Designing a nanobody against a phage protein

The target is a phage protein from Gammaproteobacteria.

Target sequence: MAKSPAYRSKILCDSARGRCCTLLIPGICNGNPETTVLCHLPSITHGMSYKSDDYFAVFGCSSCHDVIDGRVPYDWRPGEKEETYLQALHATYRQWLEDDVMMVKGGRFA

Starting nanobody, numbered sequentially along the chain: QVQLVETGGGLVQPGGSLRLSCTASGFTVNDYAMNWVRQAPGKGLEWLSGIRPFGSFTYYVDSVKGRFTISRDNAKNTLYLQMNSLQPDDTAVYFCARSKYFSIGNVGFLDYWGQGTQVTVSS

Modelled complex:
Amino acid sequence: MAKSPAYRSKILCDSARGRCCTLLIPGICNGNPETTVLCHLPSITHGMSYKSDDYFAVFGCSSCHDVIDGRVPYDWRPGEKEETYLQALHATYRQWLEDDVMMVKGGRFA
Amino acid sequence: QVQLVETGGGLVQPGGSLRLSCTASGFTVNDYAMNWVRQAPGKGLEWLSGIRPFGSFTYYVDSVKGRFTISRDNAKNTLYLQMNSLQPDDTAVYFCARSKYFSIGNVGFLDYWGQGTQVTVSS
């Protein structure tokens, strides 16, 4: 299967600066917005050494980032990781739309 | 105005049960990580339990696992702590608190606190 080029955006990467962590991993999250970066989520279309598309990412503090990148182990309960990622994506996408970092044609806040 | 009001404390015999309530105003409980914390006489603050925004996952300090249950009722904008098998060393003022930055398990990141409700476990 041919590999698709990754979607990259400096604006998306820079948008995480100063934002609150959306991952909120209990006992891990440091709560310090100065450490927040754009944390790419794992994708079945990309290997461990290759980052997912920049929109498949969330705002995460340095400590939570270490967990989702696999540098720090965490004992996820069944379903807990997936719910954590979904909540983080929802919060990150909402912030991107509010900041006009992301726009969907014809979209508006009702 | 953000406000948290705890009720349901009281005097109970060892082995007994209490249910604490925390009614929130000025924000939607479901949108925030919420926590229960206690302070025993002469001791520091001890985080007990937390619940995630929007999700069903709950977290507990080991000393209360299996005895305490955190829950919420979004229609009433209320957080609960069901406490079973209470012992004298559970005697404390119990607070509900909202997380700053959605952190769970760190009392230093709790931004709004209730006034507290006294729980006394004594023969």

All structures and effects on binding described here are computed predictions, not measurements.

Problem 1. What happens when the binder's CDR3 takes the change Phe102 to Trp?

Solution. Predicted affinity is higher. The starting design cannot be placed reliably on the target, whereas the variant settles with Trp102 against target Gln87. The larger ring may offer a better packing surface. This variant becomes the parent, the best design so far, on which the next trial builds.

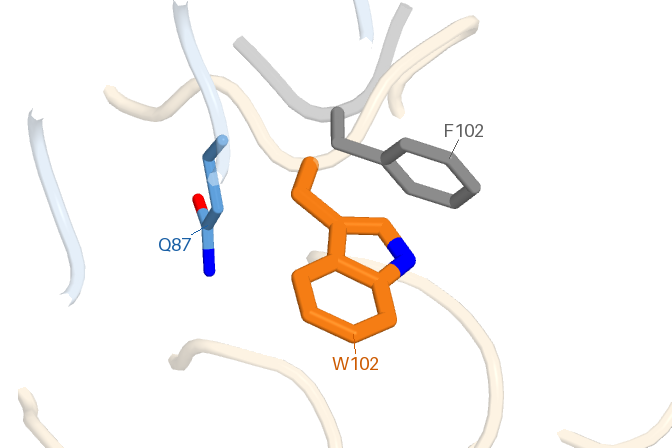
Phe102 to Trp near target Gln87, with the old binder laid onto the new pose, the old side chain gray, the new one orange and the target blue. Only one of the repeated predictions is pictured each time, with dashes for its possible hydrogen bonds; some don't hold up in repeat predictions, and the text doesn't count them.

Problem 2. How does the parent respond to Trp102 to Phe together with Phe109 to Gly, both in CDR3?

Solution. Predicted affinity is lower, so the parent stays. Its Trp102 rests on target Gln87 and its Phe109 on target Cys20 and Leu24, while the variant has no dependable pose. Both changes remove aromatic surface, and either could be responsible.

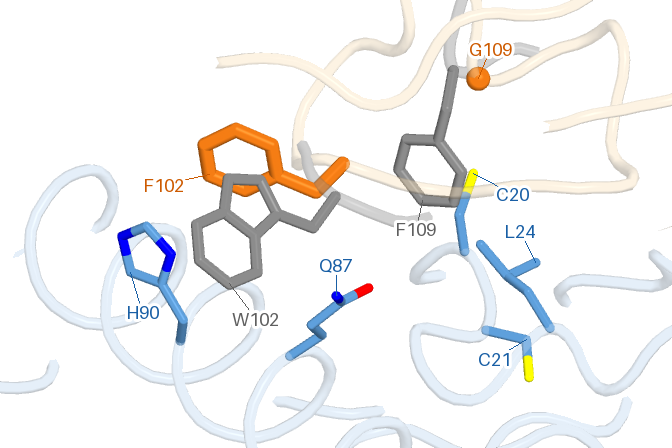
Trp102 to Phe and Phe109 to Gly, laid onto the parent's pose near target Cys20, Leu24 and Gln87.

Problem 3. In CDR2, what follows from Ser56 to Arg and Phe57 to Lys?

Solution. The pair gives much lower predicted affinity and is dropped. In the parent, Ser56 hydrogen-bonds to target Glu83, and Phe57 lies across target Arg77, Gly79, Glu80 and Glu83. Positive charges might seem suited to those glutamates, but no reliable pose emerges, suggesting that fit matters more here than added charge.

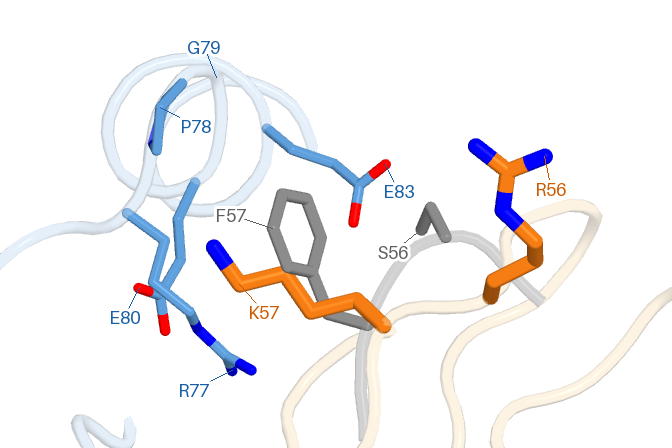
Ser56 to Arg and Phe57 to Lys, laid onto the parent's pose near target Arg77, Glu80 and Glu83.

Problem 4. What is the effect of Tyr59 to Phe in CDR2?

Solution. Predicted affinity falls, and Tyr59 stays. Tyrosine packs against target Pro26 and Glu80 and hydrogen-bonds to the latter; phenylalanine keeps only the proline contact. Since they differ by a single hydroxyl, its bond to the glutamate probably explains the difference.

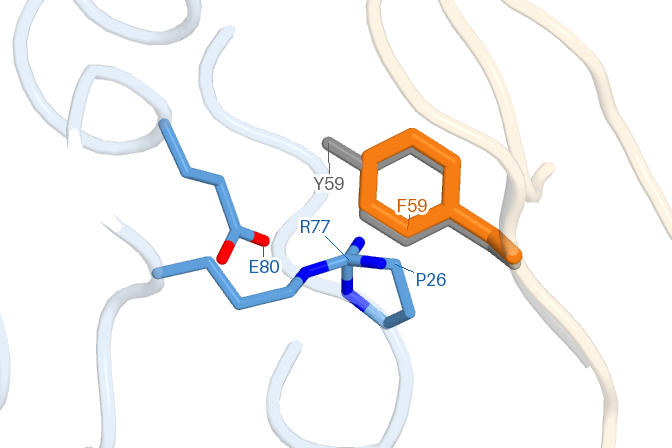
Tyr59 to Phe beside target Pro26, Arg77 and Glu80.

Problem 5. How do Ser103 to Ala and Val107 to Leu fare together in CDR3?

Solution. They raise predicted affinity, and both enter the parent. Binder residue 103 touches target Leu24 before and after, and residue 107 has no lasting target contact in either form. The contacts do not explain the gain.

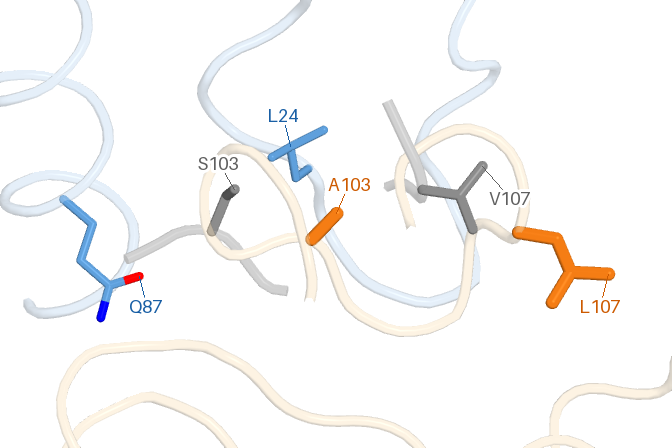
Ser103 to Ala and Val107 to Leu, with target Leu24 and Gln87.

Problem 6. What comes of pairing Trp102 to Phe with Phe109 to Tyr in CDR3?

Solution. Predicted affinity is lower, and neither is kept. Phe102 retains target Gln87 and adds His90, while Tyr109 retains target Cys20 and Leu24 and hydrogen-bonds to the Cys21 backbone. Binder Arg52 and Tyr101 also gain packing against target Glu83 and Ala91, respectively. These added contacts leave the decline unexplained, though the smaller ring at 102 is a possible cause.

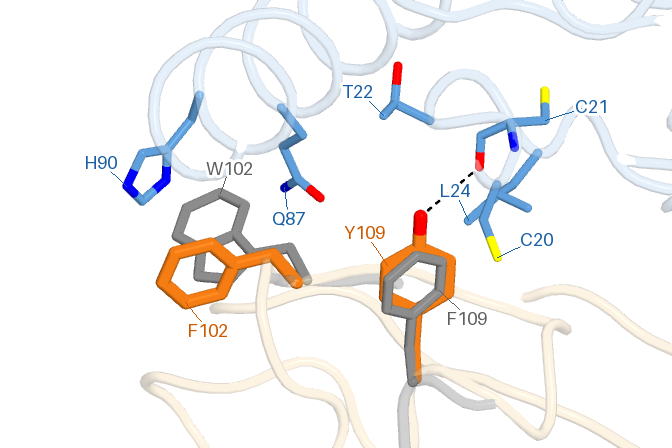
Trp102 to Phe and Phe109 to Tyr near target Cys21, Leu24, Gln87 and His90, with the old binder laid onto the new pose.

Problem 7. This trial combines Arg52 to Gln in CDR2 with Ile104 to Met in CDR3. What results?

Solution. Predicted affinity drops sharply, and the parent stands. Arg52 forms a salt bridge with target Glu83 and a hydrogen bond with Thr84, and binder Ile104 sits against target Pro26. The variant cannot be placed with confidence. Neutral glutamine cannot form the salt bridge and methionine lacks isoleucine's branched shape, so either may contribute.

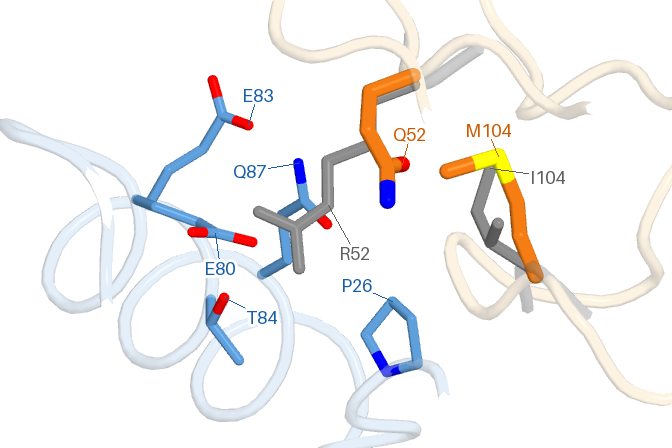
Arg52 to Gln and Ile104 to Met, laid onto the parent's pose near target Pro26, Glu83 and Thr84.

Problem 8. What do Ser56 to Ala and Phe57 to Trp do in CDR2?

Solution. They give much lower predicted affinity and are discarded. Trp57 covers the same target residues as phenylalanine, plus Pro78. However, target Glu83 loses both its hydrogen bond from binder Ser56 and its salt bridge with binder Arg52. Those polar losses plausibly outweigh the extra packing.

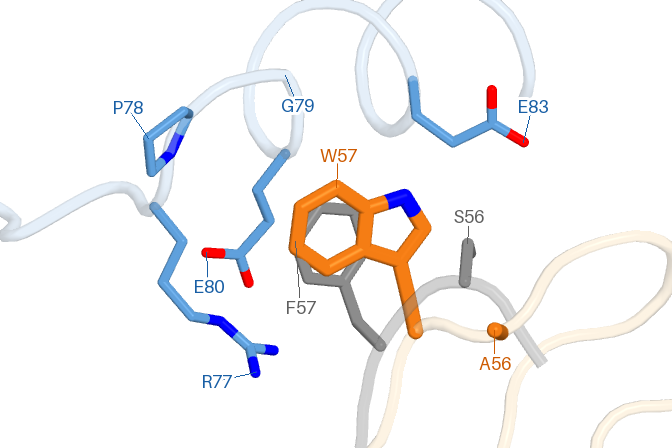
Ser56 to Ala and Phe57 to Trp beside target Arg77, Pro78, Glu80 and Glu83.

Problem 9. Where do Ser99 to Gly and Tyr101 to Met, both in CDR3, leave the design?

Solution. Its predicted affinity is higher, and both changes carry forward. Neither residue at 99 steadily touches the target. Tyr101 packs against target Cys20, whereas Met101 only grazes target Cys21 and Leu24, and binder Ala103 loses its packing on that leucine. The contacts offer no clear reason for the improvement.

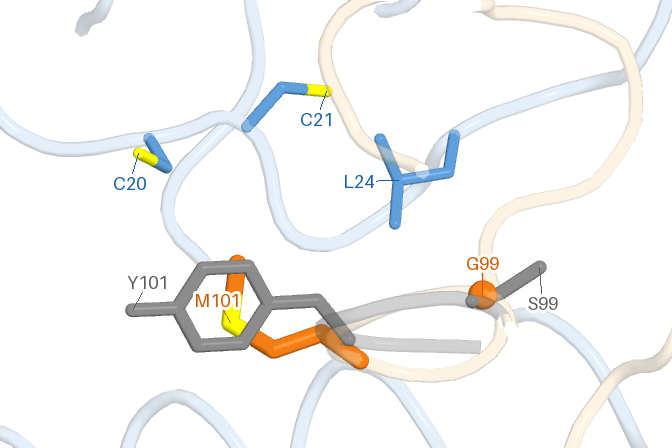
Ser99 to Gly and Tyr101 to Met, with target Cys20, Cys21 and Leu24.

Problem 10. What follows from Arg52 to Gly in CDR2 with Phe109 to Trp in CDR3?

Solution. Predicted affinity is far lower, so the parent remains. Glycine gives up arginine's bonds to target Glu83 and Thr84, and Trp109 meets target Cys20 instead of Leu24 and Gly31. The binder shifts, and its Trp102 picks up target Ala91. The missing salt bridge is a likely cost, although the bulkier ring may also matter.

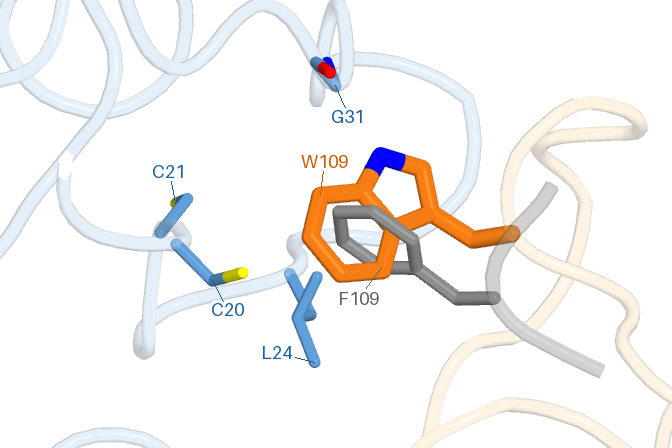
Phe109 to Trp near target Cys20, Leu24 and Gly31.

Problem 11. How does Phe57 to Met fare on its own in CDR2?

Solution. It lowers predicted affinity greatly and is set aside. Methionine still reaches target Arg77 and Glu80 but loses Gly79 and Glu83. A flat ring seems to cover this junction of loop and helix better than a narrow, flexible chain.

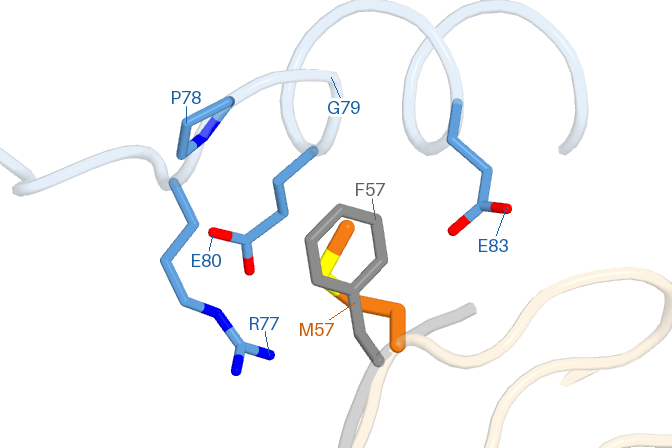
Phe57 to Met beside target Arg77, Gly79, Glu80 and Glu83.

Problem 12. What happens with Phe57 to Tyr in CDR2 and Asn106 to Thr in CDR3?

Solution. Predicted affinity rises, making this the new parent. Tyr57 preserves the ring's packing and adds hydrogen bonds to the target backbone at Pro78, Gly79 and Glu80. Thr106, like the asparagine before it, only brushes the target near Cys29 and Gly31. The new bonds are a plausible explanation, but the trial does not separate the two changes.

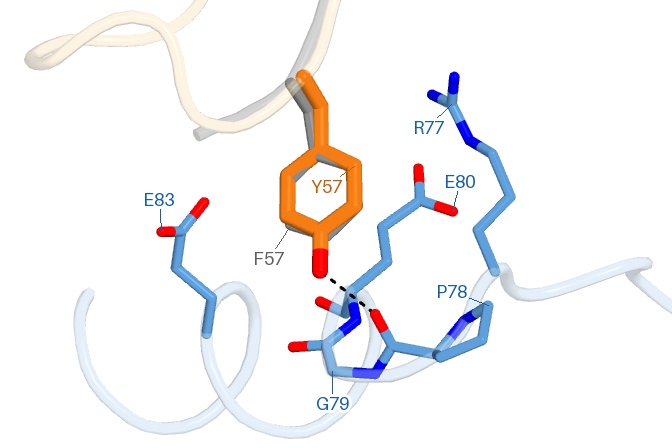
Phe57 to Tyr beside target Pro78, Gly79 and Glu80.

Problem 13. What is the effect of Ile104 to Gly in CDR3?

Solution. Predicted affinity is much lower, and Ile104 stays. Without the side chain that rests on target Pro26, the binder finds no convincing pose. Glycine removes a hydrophobic contact and may also loosen the loop.

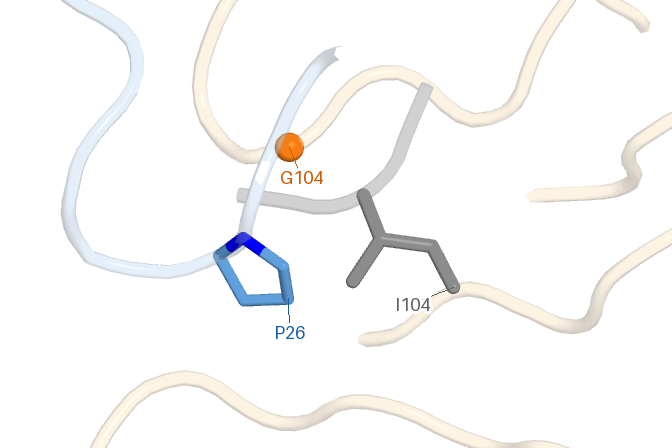
Ile104 to Gly beside target Pro26.

Problem 14. How does the design respond to Tyr57 to Lys in CDR2 plus Phe109 to Tyr in CDR3?

Solution. Its predicted affinity falls steeply, and neither change is kept. In the parent, Tyr57 binds along target Arg77 through Glu80 and touches Glu83, while Phe109 covers target Cys20, Leu24 and Gly31. The variant's placement is too uncertain to show what replaces these contacts.

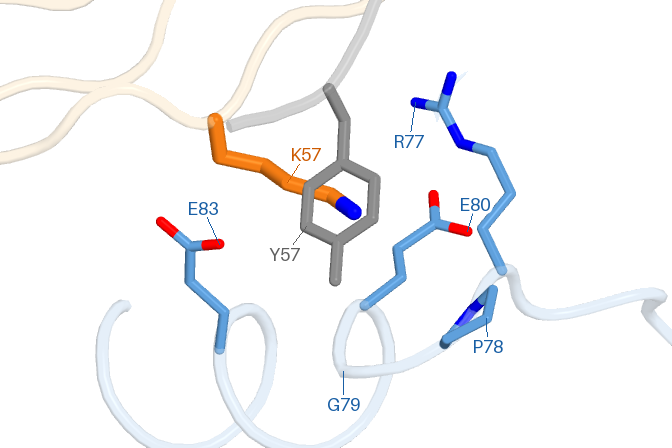
Tyr57 to Lys near target Arg77, Gly79, Glu80 and Glu83.

Problem 15. What does the CDR2 change Tyr57 to Lys do alone?

Solution. Predicted affinity is again far lower, so Tyr57 remains. No reliable pose forms, and this change is enough to account for the preceding result. Lysine presumably cannot reproduce the ring's packing and the hydrogen bonds to the target backbone.

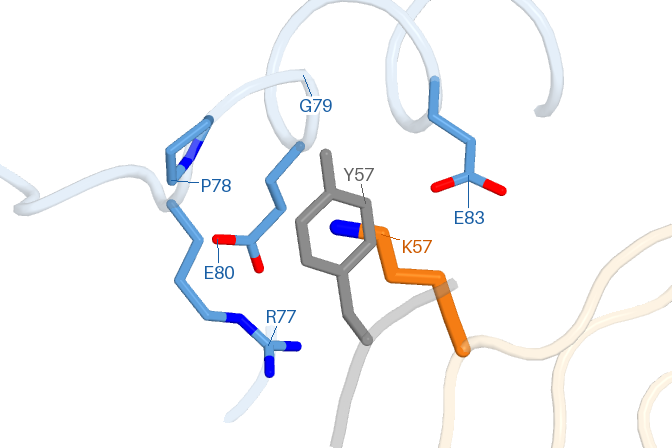
Tyr57 to Lys beside target Arg77 through Glu80 and Glu83.

Problem 16. In CDR3, what comes of Ile104 to Leu with Thr106 to Asp?

Solution. The pair has much lower predicted affinity and is dropped. Leu104 leaves target Pro26 and only skims Leu24, and binder Trp102 loses the packing it has on target Glu83 in the parent. Asp106 stays marginal, like threonine. Altered branching at 104 or the new negative charge could be responsible.

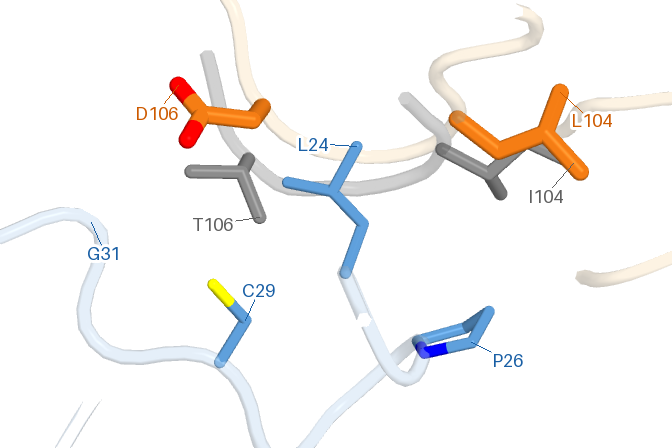
Ile104 to Leu and Thr106 to Asp, with target Leu24, Pro26, Cys29 and Gly31.

Problem 17. What results from Arg52 to Gln and Tyr57 to Phe in CDR2?

Solution. Predicted affinity is far lower, leaving the parent in place. Gln52 loses arginine's hold on target Glu83 and Thr84, and Phe57 keeps its packing but not the backbone hydrogen bonds. Binder Ser56 and Trp102 also lose their contacts with target Glu83, suggesting that the interactions around this glutamate support one another.

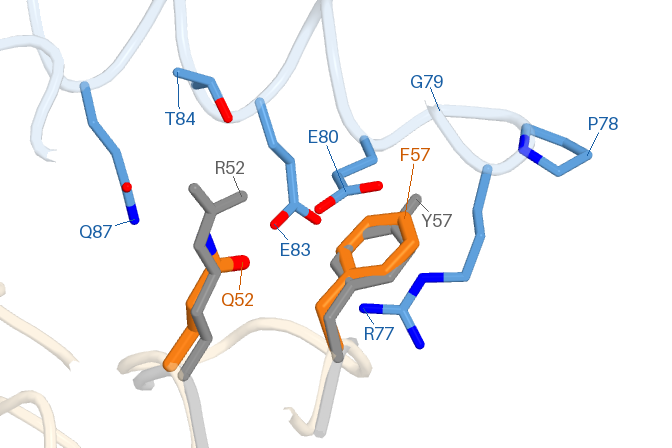
Arg52 to Gln and Tyr57 to Phe near target Gly79, Glu80, Glu83 and Thr84.

Problem 18. How does Phe109 to Tyr fare by itself in CDR3?

Solution. Predicted affinity is about the same, and the parent keeps Phe109. Tyrosine holds target Cys20, Leu24 and Gly31 and adds a hydrogen bond to the Cys21 backbone. Binder Ala103 gains packing on target Leu24, while binder Trp102 loses target Glu83, so the effects may cancel. This points toward Trp102 to Phe as the cost in Problem 6, although the parent there is different.

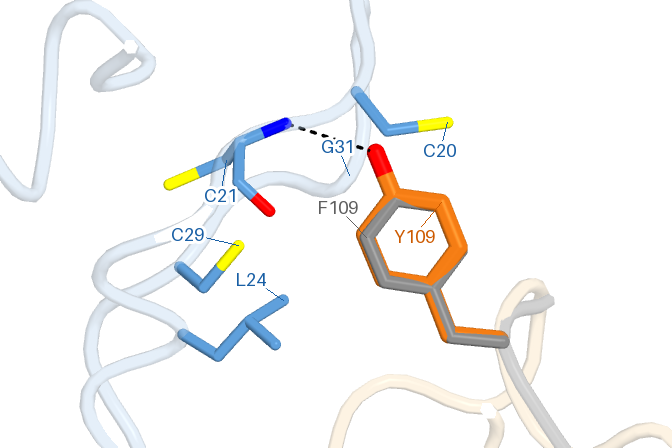
Phe109 to Tyr beside target Cys20, Cys21, Leu24 and Gly31.

Problem 19. What follows from Ala103 to Lys in CDR3?

Solution. Predicted affinity is much lower, and Ala103 stays. Alanine lightly touches target Leu24, whereas the lysine variant has no trustworthy pose. A long, charged chain may fit poorly beside that hydrophobic residue.

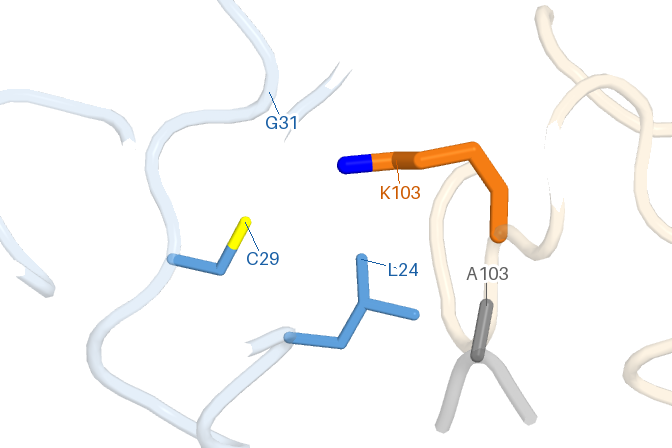
Ala103 to Lys near target Leu24, Cys29 and Gly31.

The best design is the one from Problem 12. It carries Phe57 to Tyr, Ser99 to Gly, Tyr101 to Met, Phe102 to Trp, Ser103 to Ala, Asn106 to Thr and Val107 to Leu. Its predicted affinity is far higher than the starting design's, and its interface is modelled with moderate confidence.

Final sequence: QVQLVETGGGLVQPGGSLRLSCTASGFTVNDYAMNWVRQAPGKGLEWLSGIRPFGSYTYYVDSVKGRFTISRDNAKNTLYLQMNSLQPDDTAVYFCARGKMWAIGTLGFLDYWGQGTQVTVSS

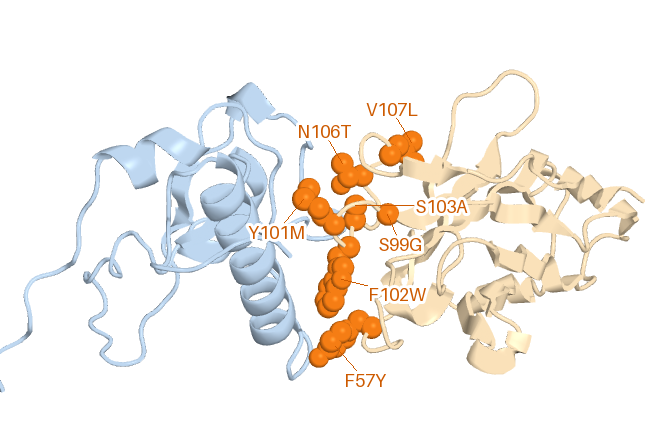
The final complex, with the target pale blue, the binder pale orange and side chains that differ from the start as orange spheres.

In the binder's CDR2, the predictions favor a polar network supported by aromatic rings. Arg52 pairs with target Glu83 and hydrogen-bonds to Thr84, Ser56 bonds to the same glutamate, and the backbone of Thr58 bonds to target Arg77. Tyrosine suits position 57, along the target loop from Arg77 to Glu80, and position 59, against target Pro26 and Glu80.

In CDR3 they favor mostly nonpolar side chains: Trp102 on target Glu83 and Gln87, Ile104 on target Pro26, Met101 on target Leu24, and Phe or Tyr at 109 over target Cys20, Leu24 and Gly31, with a small residue at binder position 103. They disfavor lysine at 57 or 103, methionine at 57, glycine at 104 and loss of the Tyr59 hydroxyl. Replacing Arg52 or Ser56 also looks unfavorable, though that evidence comes only from paired changes.